Student: The target is a KOW domain protein from Aminomonas paucivorans: MGNLGDGAIPELVPGRVVRVRKGHDAGLWCVVVETDPESGRVLLVDGSLHPVDRPKRKNPKHLQVTRTVLEDVAARLASGKSLDNGWLARRIAALRDRGDAS

The starting antibody Fv is: VH: EVKLVESGGGLVKPGGSLKLSCAASGFPKFLNLMSWVRQTPEKRLEWVVSIANSGVAHYLDSVKGRFTVSRDNARNILYLQMTSLRSEDTAMYFCARRSLGLVARGDQYEVWGAGTSVTVSS VL: DVLMTQTPLSLPVSLGDQASISCRSSQTLEDDDGDSYLDWFLQKPGQSPKLLIYKASNRESGVPDRFSGSGSGTDFTLKISRVEAEDLGVYYCFQYEHVPHTFGGGTKLEIK

This is the structural model for those sequences.
């Protein structure tokens, strides 16, 4: 494997936490549920503004990709358990609150 | 309308191989779990394998190392490569799709195909 | 593996009767958030299984309201308030909290 360099962006796997950089949604915390391999766009949900049944499609260049992966989201998607908006919103809120306390 | 059409079944000798296919349509190509489920001649249902859009898969222990699931997300086709087939693998094999998003209006949580028959005759 | 035990194995009824089918699991099907991952399927003669109830109590799209599911944890019940001819067939419960996912042995609903 060659080096990807110091600016390598973490992979946009299911459960990856991102923040929107630009546009109407700037500042929002979202979770990746899927990447469209044909377009390269990422499907994002937050359980409130972008509910699980209406994910937002974004170009990765408009996202701040964090190192955080919500493993319980990833596990649900892999095991066939559906995502729920309230459940997801609580996970995101807990992450923001922990970050604030740190 | 959700449609799942299985194919590739047949008669095969023990130790043989088959590749099953499931052509799927009528639902968004994201937030799905696809599964193979089999029904034995005694009418018992047995989950075989599931695969998420990410490619992460979970197998029934008795088929690990012999069966390989894969999916073509762009074409919405699910495959099951079966090798080292045994008489106990004789069954009707169903393809199933489960929605992993919120099931709101008119969407179905889970739909099965009509199945394709696999007979392993010693 | 989680054992799913259905009772009765055969349930003879007259049209218009209430019917009740039990499913018990050897381990809890409830996750940390309180959801129970138990589905009910009906397989009519000559057809593939069709989903009736998901996550213990939610009716699938198009399923009549005479079908209801209840229970949590390890004990689950499917009720049919007024059996119609189209309801005849074999009912299966299915758990997907634990890998491997497992089915019950089935309950045949049939005319007396």
């Amino acid at each position: 494997m060659g080096n990807l360099g110091d600016g390598a962006i973490p992979e946009l796997v299911p459960g990856r936490v991102v923040r929107v950089r630009k546009g109407h949604d700037a500042g929002l915390w979202c979770v990746v549920v899927e990447t469209d391999p044909e377009s390269g766009r990422v499907l994002l949900v937050d359980g409130s503004l972008h509910p699980v049944d209406r994910p937002k499609r974004k170009n990765p260049k408009h996202l701040q990709v964090t190192r955080t992966v919500l493993e319980d989201v990833a596990a649900r998607l892999a095991s066939g358990k559906s995502l729920d908006n309230g459940w997801l919103a609580r996970r995101i809120a807990a992450l923001r609150d922990r970050g604030d306390a740190s | 309308e959700v449609k799942l059409v299985e194919s590739g079944g047949g008669l095969v000798k023990p130790g043989g191989s088959l590749k099953l296919s499931c052509a799927a349509s009528g639902f968004p190509k994201f937030l799905n779990l696809m599964s193979w489920v089999r029904q034995t001649p005694e009418k018992r249902l047995e989950w075989v394998v599931s695969i998420a859009n990410s490619g992460v898969a979970h197998y029934l222990d008795s088929v690990k190392g012999r069966f390989t699931v894969s999916r073509d997300n762009a074409r919405n086709i699910l495959y099951l490569q079966m090798t080292s087939l045994r008489s106990e693998d004789t069954a009707m094999y169903f393809c199933a799709r489960r929605s992993l998003g919120l099931v709101a209006r008119g969407d179905q949580y889970e739909v099965w195909g009509a199945g394709t028959s696999v007979t392993v005759s010693s | 593996d989680v054992l799913m035990t259905q009772t009765p194995l055969s349930l003879p009824v007259s049209l218009g009767d209430q019917a009740s089918i039990s499913c018990r699991s050897s381990q809890t099907l409830e996750d940390d958030d309180g959801d129970s991952y138990l589905d009910w399927f009906l397989q009519k003669p000559g057809q593939s299984p069709k989903l009736l109830i998901y996550k213990a109590s939610n009716r699938e799209s198009g399923v009549p309201d005479r079908f209801s599911g209840s229970g949590s944890g390890t004990d689950f019940t499917l009720k049919i308030s007024r059996v119609e001819a189209e309801d005849l067939g074999v009912y299966y419960c299915f758990q997907y909290e634990h890998v491997p996912h497992t089915f019950g042995g089935g309950t045949k609903l049939e005319i007396k």

How does it sit?

Tutor: The structures and binding effects here are all computed, not measured, and may be mistaken. Numbering is sequential along each chain, and residues without a VH or VL label are the target's.

VH supplies mostly nonpolar contacts: VH Phe30 lies against Leu43 and Pro55, VH Leu31 against Val33, and VH Leu100 against Leu77 and Gly80. VL meets a basic patch, with VL Asp31, VL Asp33 and VL Glu97 forming salt bridges among Arg76, Lys81 and Arg91. This is our first parent, the design against which variants are compared.

Student: What happens with VH Leu33→Pro and VL Asp33→Ser?

Tutor: The pair is predicted to weaken binding. In the parent, VH Leu33 touches Gly80, while VL Asp33 pairs with Arg76 and Arg91 and hydrogen-bonds to Trp87. Serine lacks the charge and proline may distort CDR-H1, but the variant has no reliable pose to confirm either.

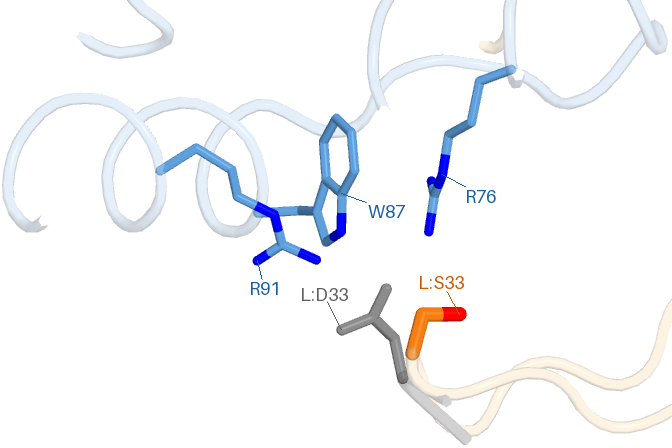
VL Asp33→Ser overlaid on the parent's pose, with the old side chain gray, the new one orange, and the target's Arg76, Trp87 and Arg91 blue. Here and below, any dashes link polar atoms that lie close in one sampled model; the description keeps to bonds found in a majority of the models.

Student: And VH Leu31→Ser with VL Tyr37→Phe?

Tutor: Predicted binding weakens, and the pose is uncertain. Serine offers Val33 less nonpolar surface than leucine does, while phenylalanine keeps the ring that lies against Lys81 but drops its hydroxyl. Either could matter.

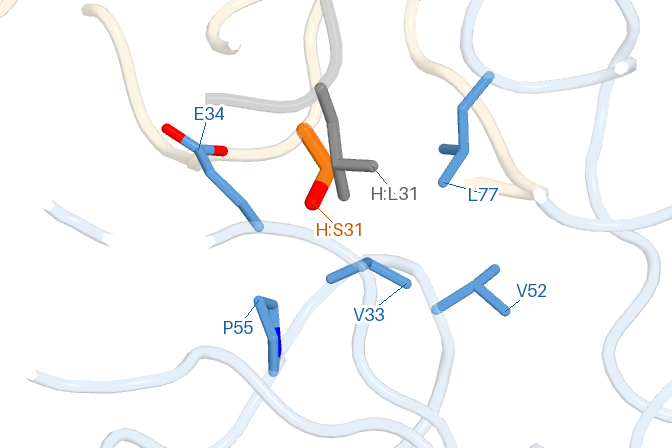
VH Leu31→Ser with Val33, Glu34, Val52, Pro55 and Leu77.

Student: How about VH Phe30→Leu and VL Tyr37→Ile?

Tutor: These are predicted to weaken binding, with no dependable placement. Both replace an aromatic ring with a smaller aliphatic group, which may cover Leu43 and Pro55, or Lys81, less well.

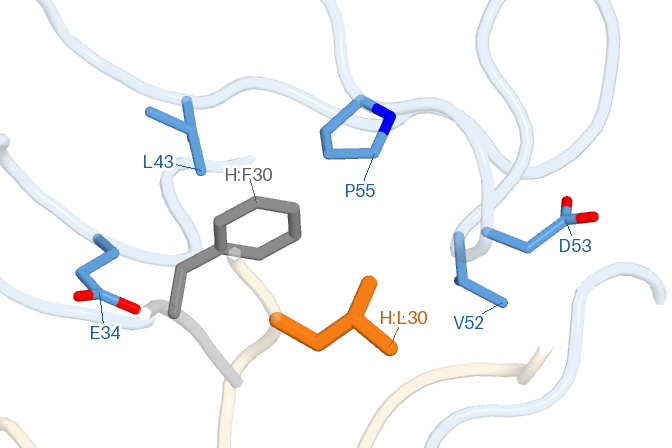
VH Phe30→Leu overlaid on the parent's pose, near Leu43 and Pro55.

Student: What of VH Gly101→Arg with VL Asp33→Glu?

Tutor: This variant is predicted to strengthen binding and becomes the parent. In CDR-H3, glycine only grazes the target, whereas arginine lies against Val52 and Asp53. The longer VL glutamate stays on Trp87 but pairs with Arg90 in place of Arg76 and Arg91. Added reach may help at either site.

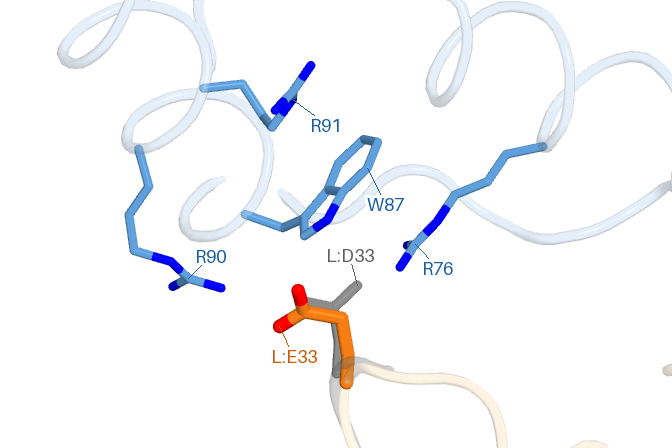
VL Asp33→Glu with Arg76, Trp87, Arg90 and Arg91.

Student: Suppose we take VH Phe30→Tyr and VH Leu31→Lys?

Tutor: Binding is predicted to weaken sharply, and the pose becomes unreliable. In this parent the phenylalanine touches Leu43, Asp53 and Pro55, and the leucine touches Val33 and Leu77. A hydroxyl and a charge probably suit that largely nonpolar surface poorly.

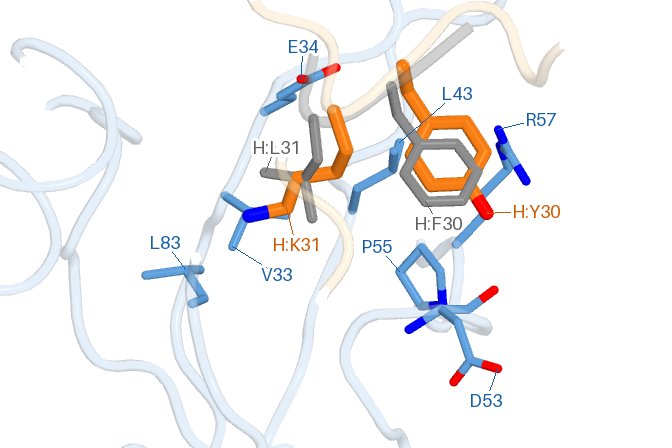
VH Phe30→Tyr and VH Leu31→Lys overlaid on the parent's pose, near Val33, Leu43 and Pro55.

Student: And VH His58→Arg with VH Ser99→Tyr?

Tutor: They are predicted to weaken binding. Histidine hydrogen-bonds to the backbone of Ala78, whereas arginine merely rests against that residue. Serine grazes Ser82, and tyrosine finds no lasting partner. VH Arg98 also loses its hydrogen bond to Gly80, so lost backbone bonds may contribute.

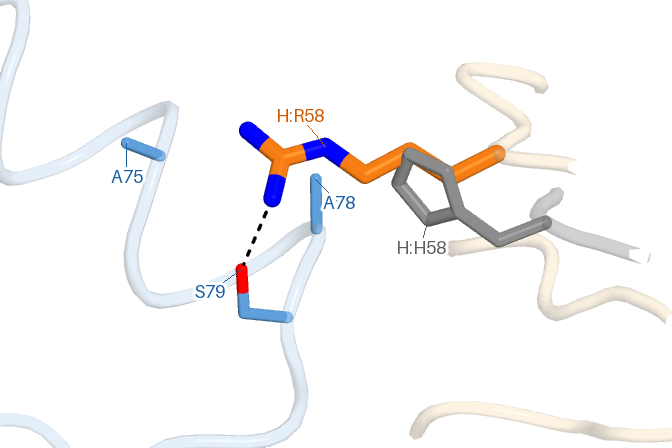
VH His58→Arg with Ala75, Ala78 and Ser79.

Student: What do VH Ala52→Leu and VL His101→Leu do?

Tutor: Together they are predicted to strengthen binding, and both carry forward. The old side chains hardly reach the target, but VH Leu52 now sits against Leu77 and VL Leu101 against Ser79. VL Tyr37 gains a hydrogen bond to Arg76, and VL Tyr96 a backbone one to Ser79. A closer fit around this helix may outweigh lost bonds to Ala78 and Gly80.

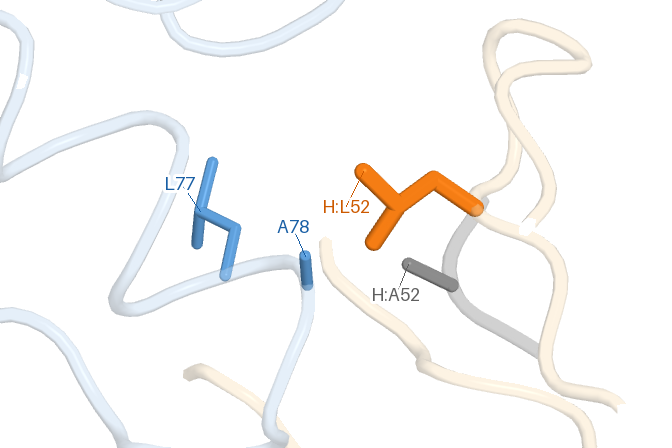
VH Ala52→Leu with Leu77 and Ala78.

Student: How does VH Arg98→Asn with VL Leu101→Asn fare?

Tutor: Much weaker binding is predicted, without a trustworthy pose. The parent's arginine lies against Gly80 and its leucine against Ser79. Asparagine may be too short for the first role and too polar for the second.

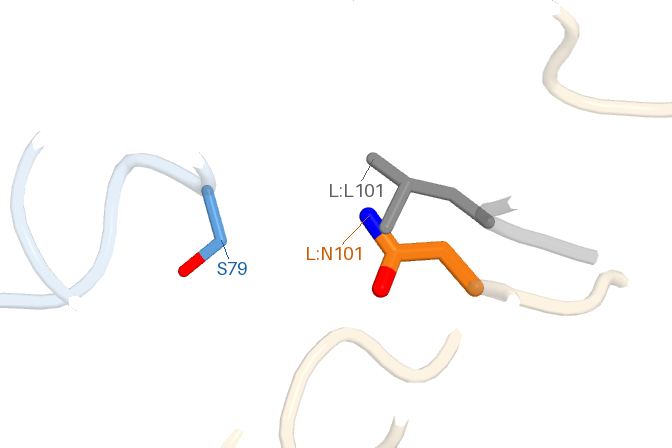
VL Leu101→Asn beside Ser79.

Student: What about VH Asn53→Gly and VH Leu102→Lys?

Tutor: These are predicted to strengthen binding greatly, giving a new parent. Glycine gives up asparagine's packing and hydrogen bond with Glu34, and lysine, like the leucine before it, only brushes the loop around Asp84. VH Arg98 regains its bond to Gly80, but the contacts don't explain so large a gain. Backbone freedom or a positive charge near Asp84 might contribute.

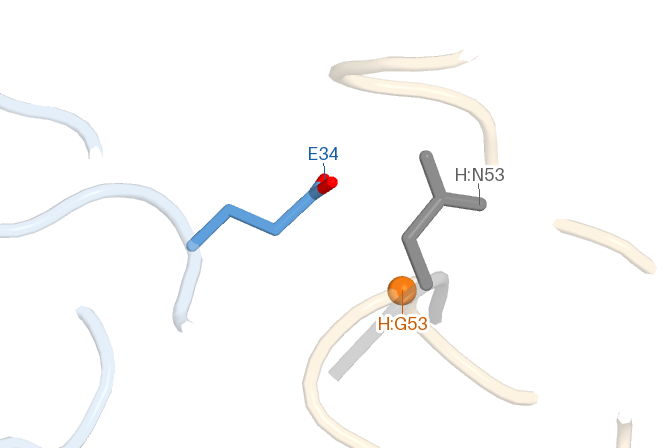
VH Asn53→Gly beside Glu34.

Student: And VH Leu31→Arg with VL Glu33→Asp?

Tutor: Predicted binding weakens greatly, and no pose is convincing. Arginine brings charge to the site on Val33, and aspartate shortens the side chain that reaches Arg90. Since aspartate is compatible with the starting pose, I suspect the arginine more, though this pair can't prove it.

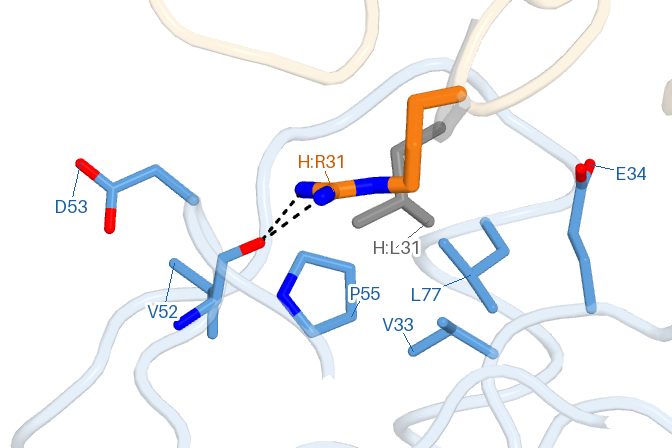
VH Leu31→Arg with Val33, Glu34, Val52, Asp53, Pro55 and Leu77.

Student: What comes of VH Leu100→Thr and VL Tyr37→Glu?

Tutor: They are predicted to weaken binding severely, leaving the pose in doubt. The leucine covers Leu77 and Gly80 and shares a backbone hydrogen bond with Leu83, while the tyrosine engages Arg76 and Lys81. Threonine has less nonpolar surface, and glutamate's charge may be no substitute for a ring.

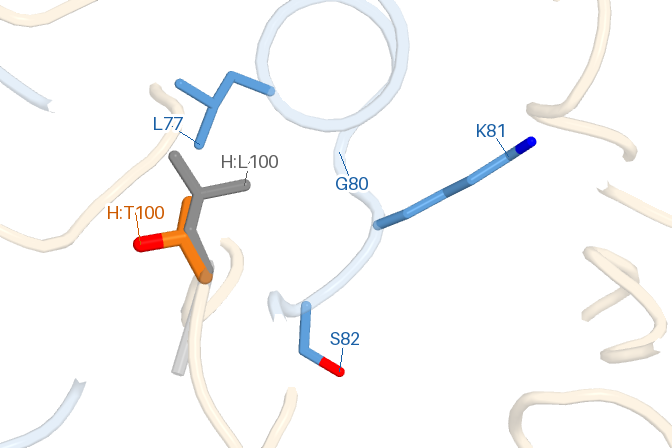
VH Leu100→Thr overlaid on the parent's pose, with Leu77, Gly80, Lys81 and Ser82.

Student: Take VH Leu31→Phe with VH Leu33→Phe.

Tutor: That is predicted to weaken binding. The rings keep the leucines' contacts, with VH Phe31 adding Val52 and Pro55 and VH Phe33 adding Ser79. However, VH Phe30 leaves Pro55, and VH Arg98 loses its bond to Gly80. The extra bulk may displace useful neighbours.

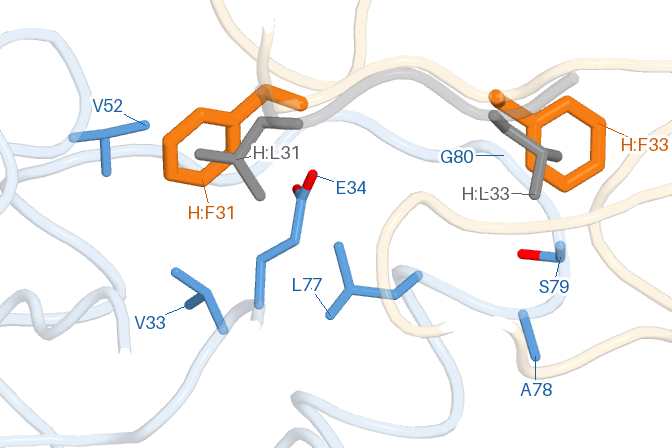
VH Leu31→Phe and VH Leu33→Phe with Val33, Val52, Ser79 and Gly80.

Student: And VH Asn32→Trp with VL Asp31→Ile?

Tutor: The prediction is far weaker binding. Tryptophan, like asparagine, scarcely touches Glu34. Isoleucine loses the salt bridge to Arg76, and VH Arg101 comes off Val52. VL Asp32 picks up Arg76 instead, apparently without making up the difference.

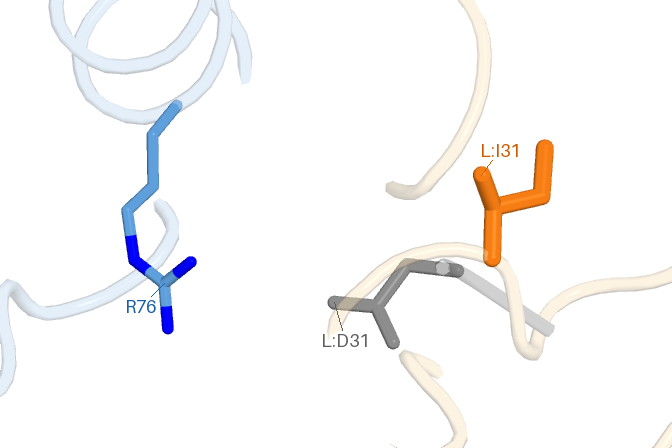
VL Asp31→Ile beside Arg76.

Student: How about VH Leu52→Ser and VL Asp31→Arg?

Tutor: This pair is predicted to weaken binding a great deal. Serine loses the contact with Leu77, and arginine trades the Arg76 salt bridge for a like charge near Lys81. VL also loses its hold on Arg90 and Ser79, which fits repulsion from the basic patch, though the serine may share responsibility.

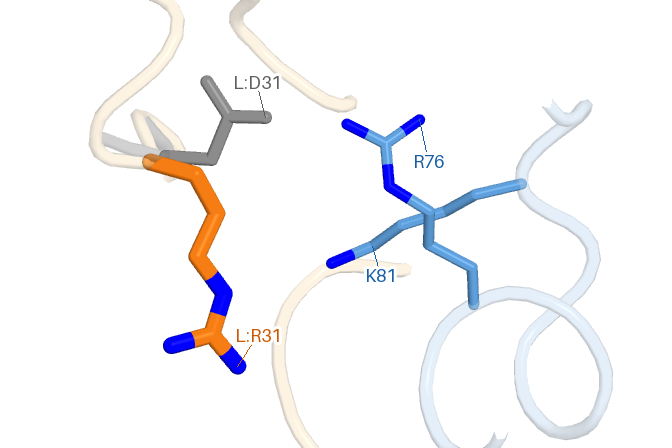
VL Asp31→Arg with Arg76 and Lys81.

Student: What happens with VH Arg98→Ser and VH Leu100→Phe?

Tutor: Binding is predicted to weaken markedly, and the placement is unresolved. Both parent residues touch Gly80. Serine is probably too short to replace arginine's hydrogen bond there, and phenylalanine may not fit leucine's place beside Leu77.

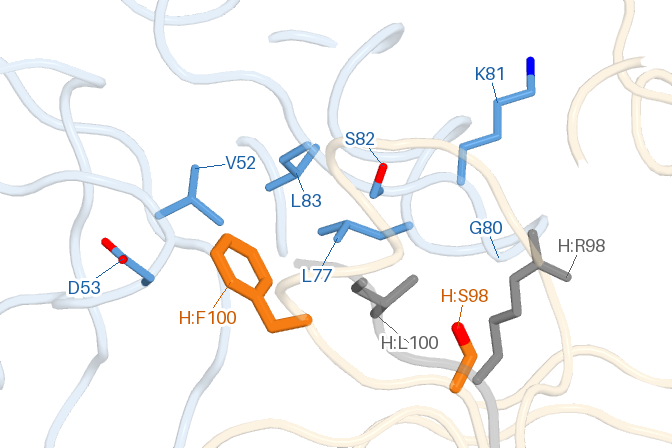
VH Leu100→Phe and VH Arg98→Ser overlaid on the parent's pose, near Leu77, Gly80 and Leu83.

Student: And VH Gly53→Ser with VL Tyr37→Asp?

Tutor: They are predicted to weaken binding substantially. Serine adds a hydrogen bond to Glu34, and aspartate forms a salt bridge with Lys81. Yet tyrosine's bond to Arg76 goes, VH Leu52 leaves Leu77, and VL Tyr96 leaves Gly80. New polar contacts seem not to repay the lost packing.

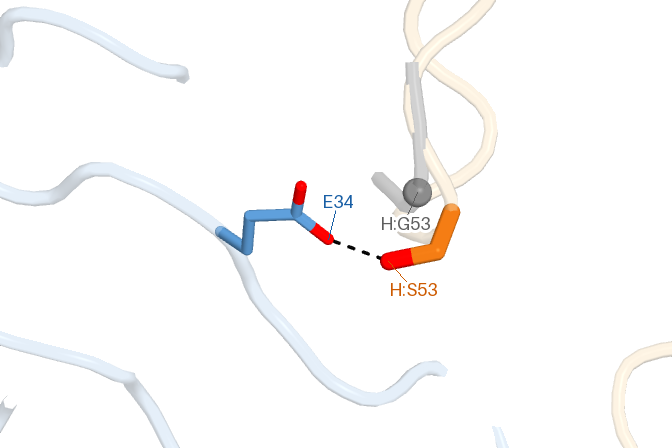
VH Gly53→Ser beside Glu34.

Student: What about VH Gln108→Lys and VL Asp32→Ser?

Tutor: Predicted binding is essentially unchanged, and the parent stays. Neither position holds a steady contact before or after, which probably explains why changing their charge matters so little.

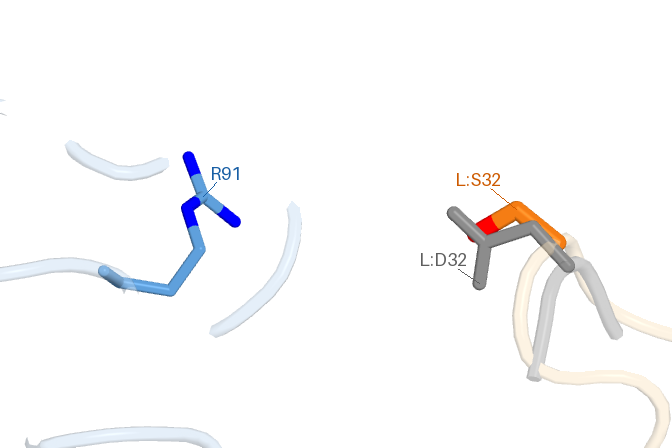
VL Asp32→Ser with Arg91.

Student: And VL Tyr96→Ile with VL Leu101→Tyr?

Tutor: These CDR-L3 substitutions are predicted to weaken binding considerably. VL Tyr96 lies against Gly80 and Lys81 and makes a backbone hydrogen bond to Ser79, whereas isoleucine only skims the surface. VL Tyr101 replaces leucine's packing on Ser79 with a bond to its backbone, which apparently does not compensate.

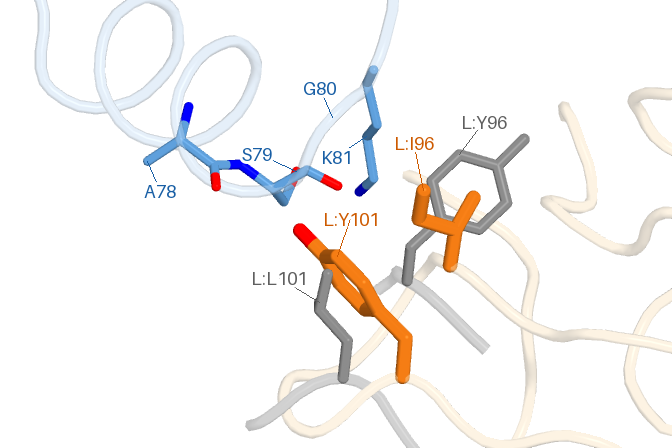
VL Tyr96→Ile and VL Leu101→Tyr with Ala78, Ser79, Gly80 and Lys81.

Student: Which design is best overall?

Tutor: The one carrying VH Ala52→Leu, VH Asn53→Gly, VH Gly101→Arg, VH Leu102→Lys, VL Asp33→Glu and VL His101→Leu. It has a confidently modelled interface and is predicted to bind far more strongly than the start. Its sequence is: VH: EVKLVESGGGLVKPGGSLKLSCAASGFPKFLNLMSWVRQTPEKRLEWVVSILGSGVAHYLDSVKGRFTVSRDNARNILYLQMTSLRSEDTAMYFCARRSLRKVARGDQYEVWGAGTSVTVSS VL: DVLMTQTPLSLPVSLGDQASISCRSSQTLEDDEGDSYLDWFLQKPGQSPKLLIYKASNRESGVPDRFSGSGSGTDFTLKISRVEAEDLGVYYCFQYEHVPLTFGGGTKLEIK

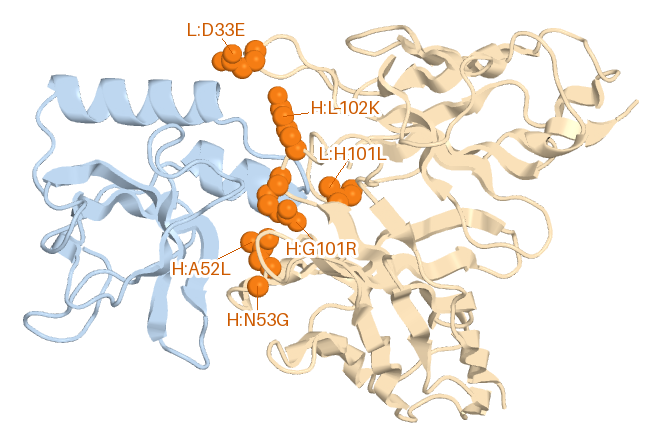
The final complex, with the target pale blue, the binder pale orange and side chains that differ from the start as orange spheres.

Student: So what does this target want from a binder?

Tutor: The predictions favor a close fit around Leu77 through Lys81: leucines at VH 33, 52 and 100 and VL 101, arginine at VH 98, and tyrosines at VL 37 and 96. Beside that, they favor nonpolar VH Phe30 and VH Leu31 over Leu43, Pro55 and Val33. The basic patch suits acidic partners, with VL Asp31 facing Arg76, VL Glu33 facing Arg90 and VL Glu97 facing Lys81. VH Arg101 reaches Val52, while VH Gly53 and VH Lys102 are favored as a pair for unclear reasons.

They disfavor polar or charged groups at VH 31, extra bulk in CDR-H1, a positive charge at VL 31, and trading well-placed rings or leucines for new polar contacts. Because the substitutions come in pairs, each single-position preference remains an inference.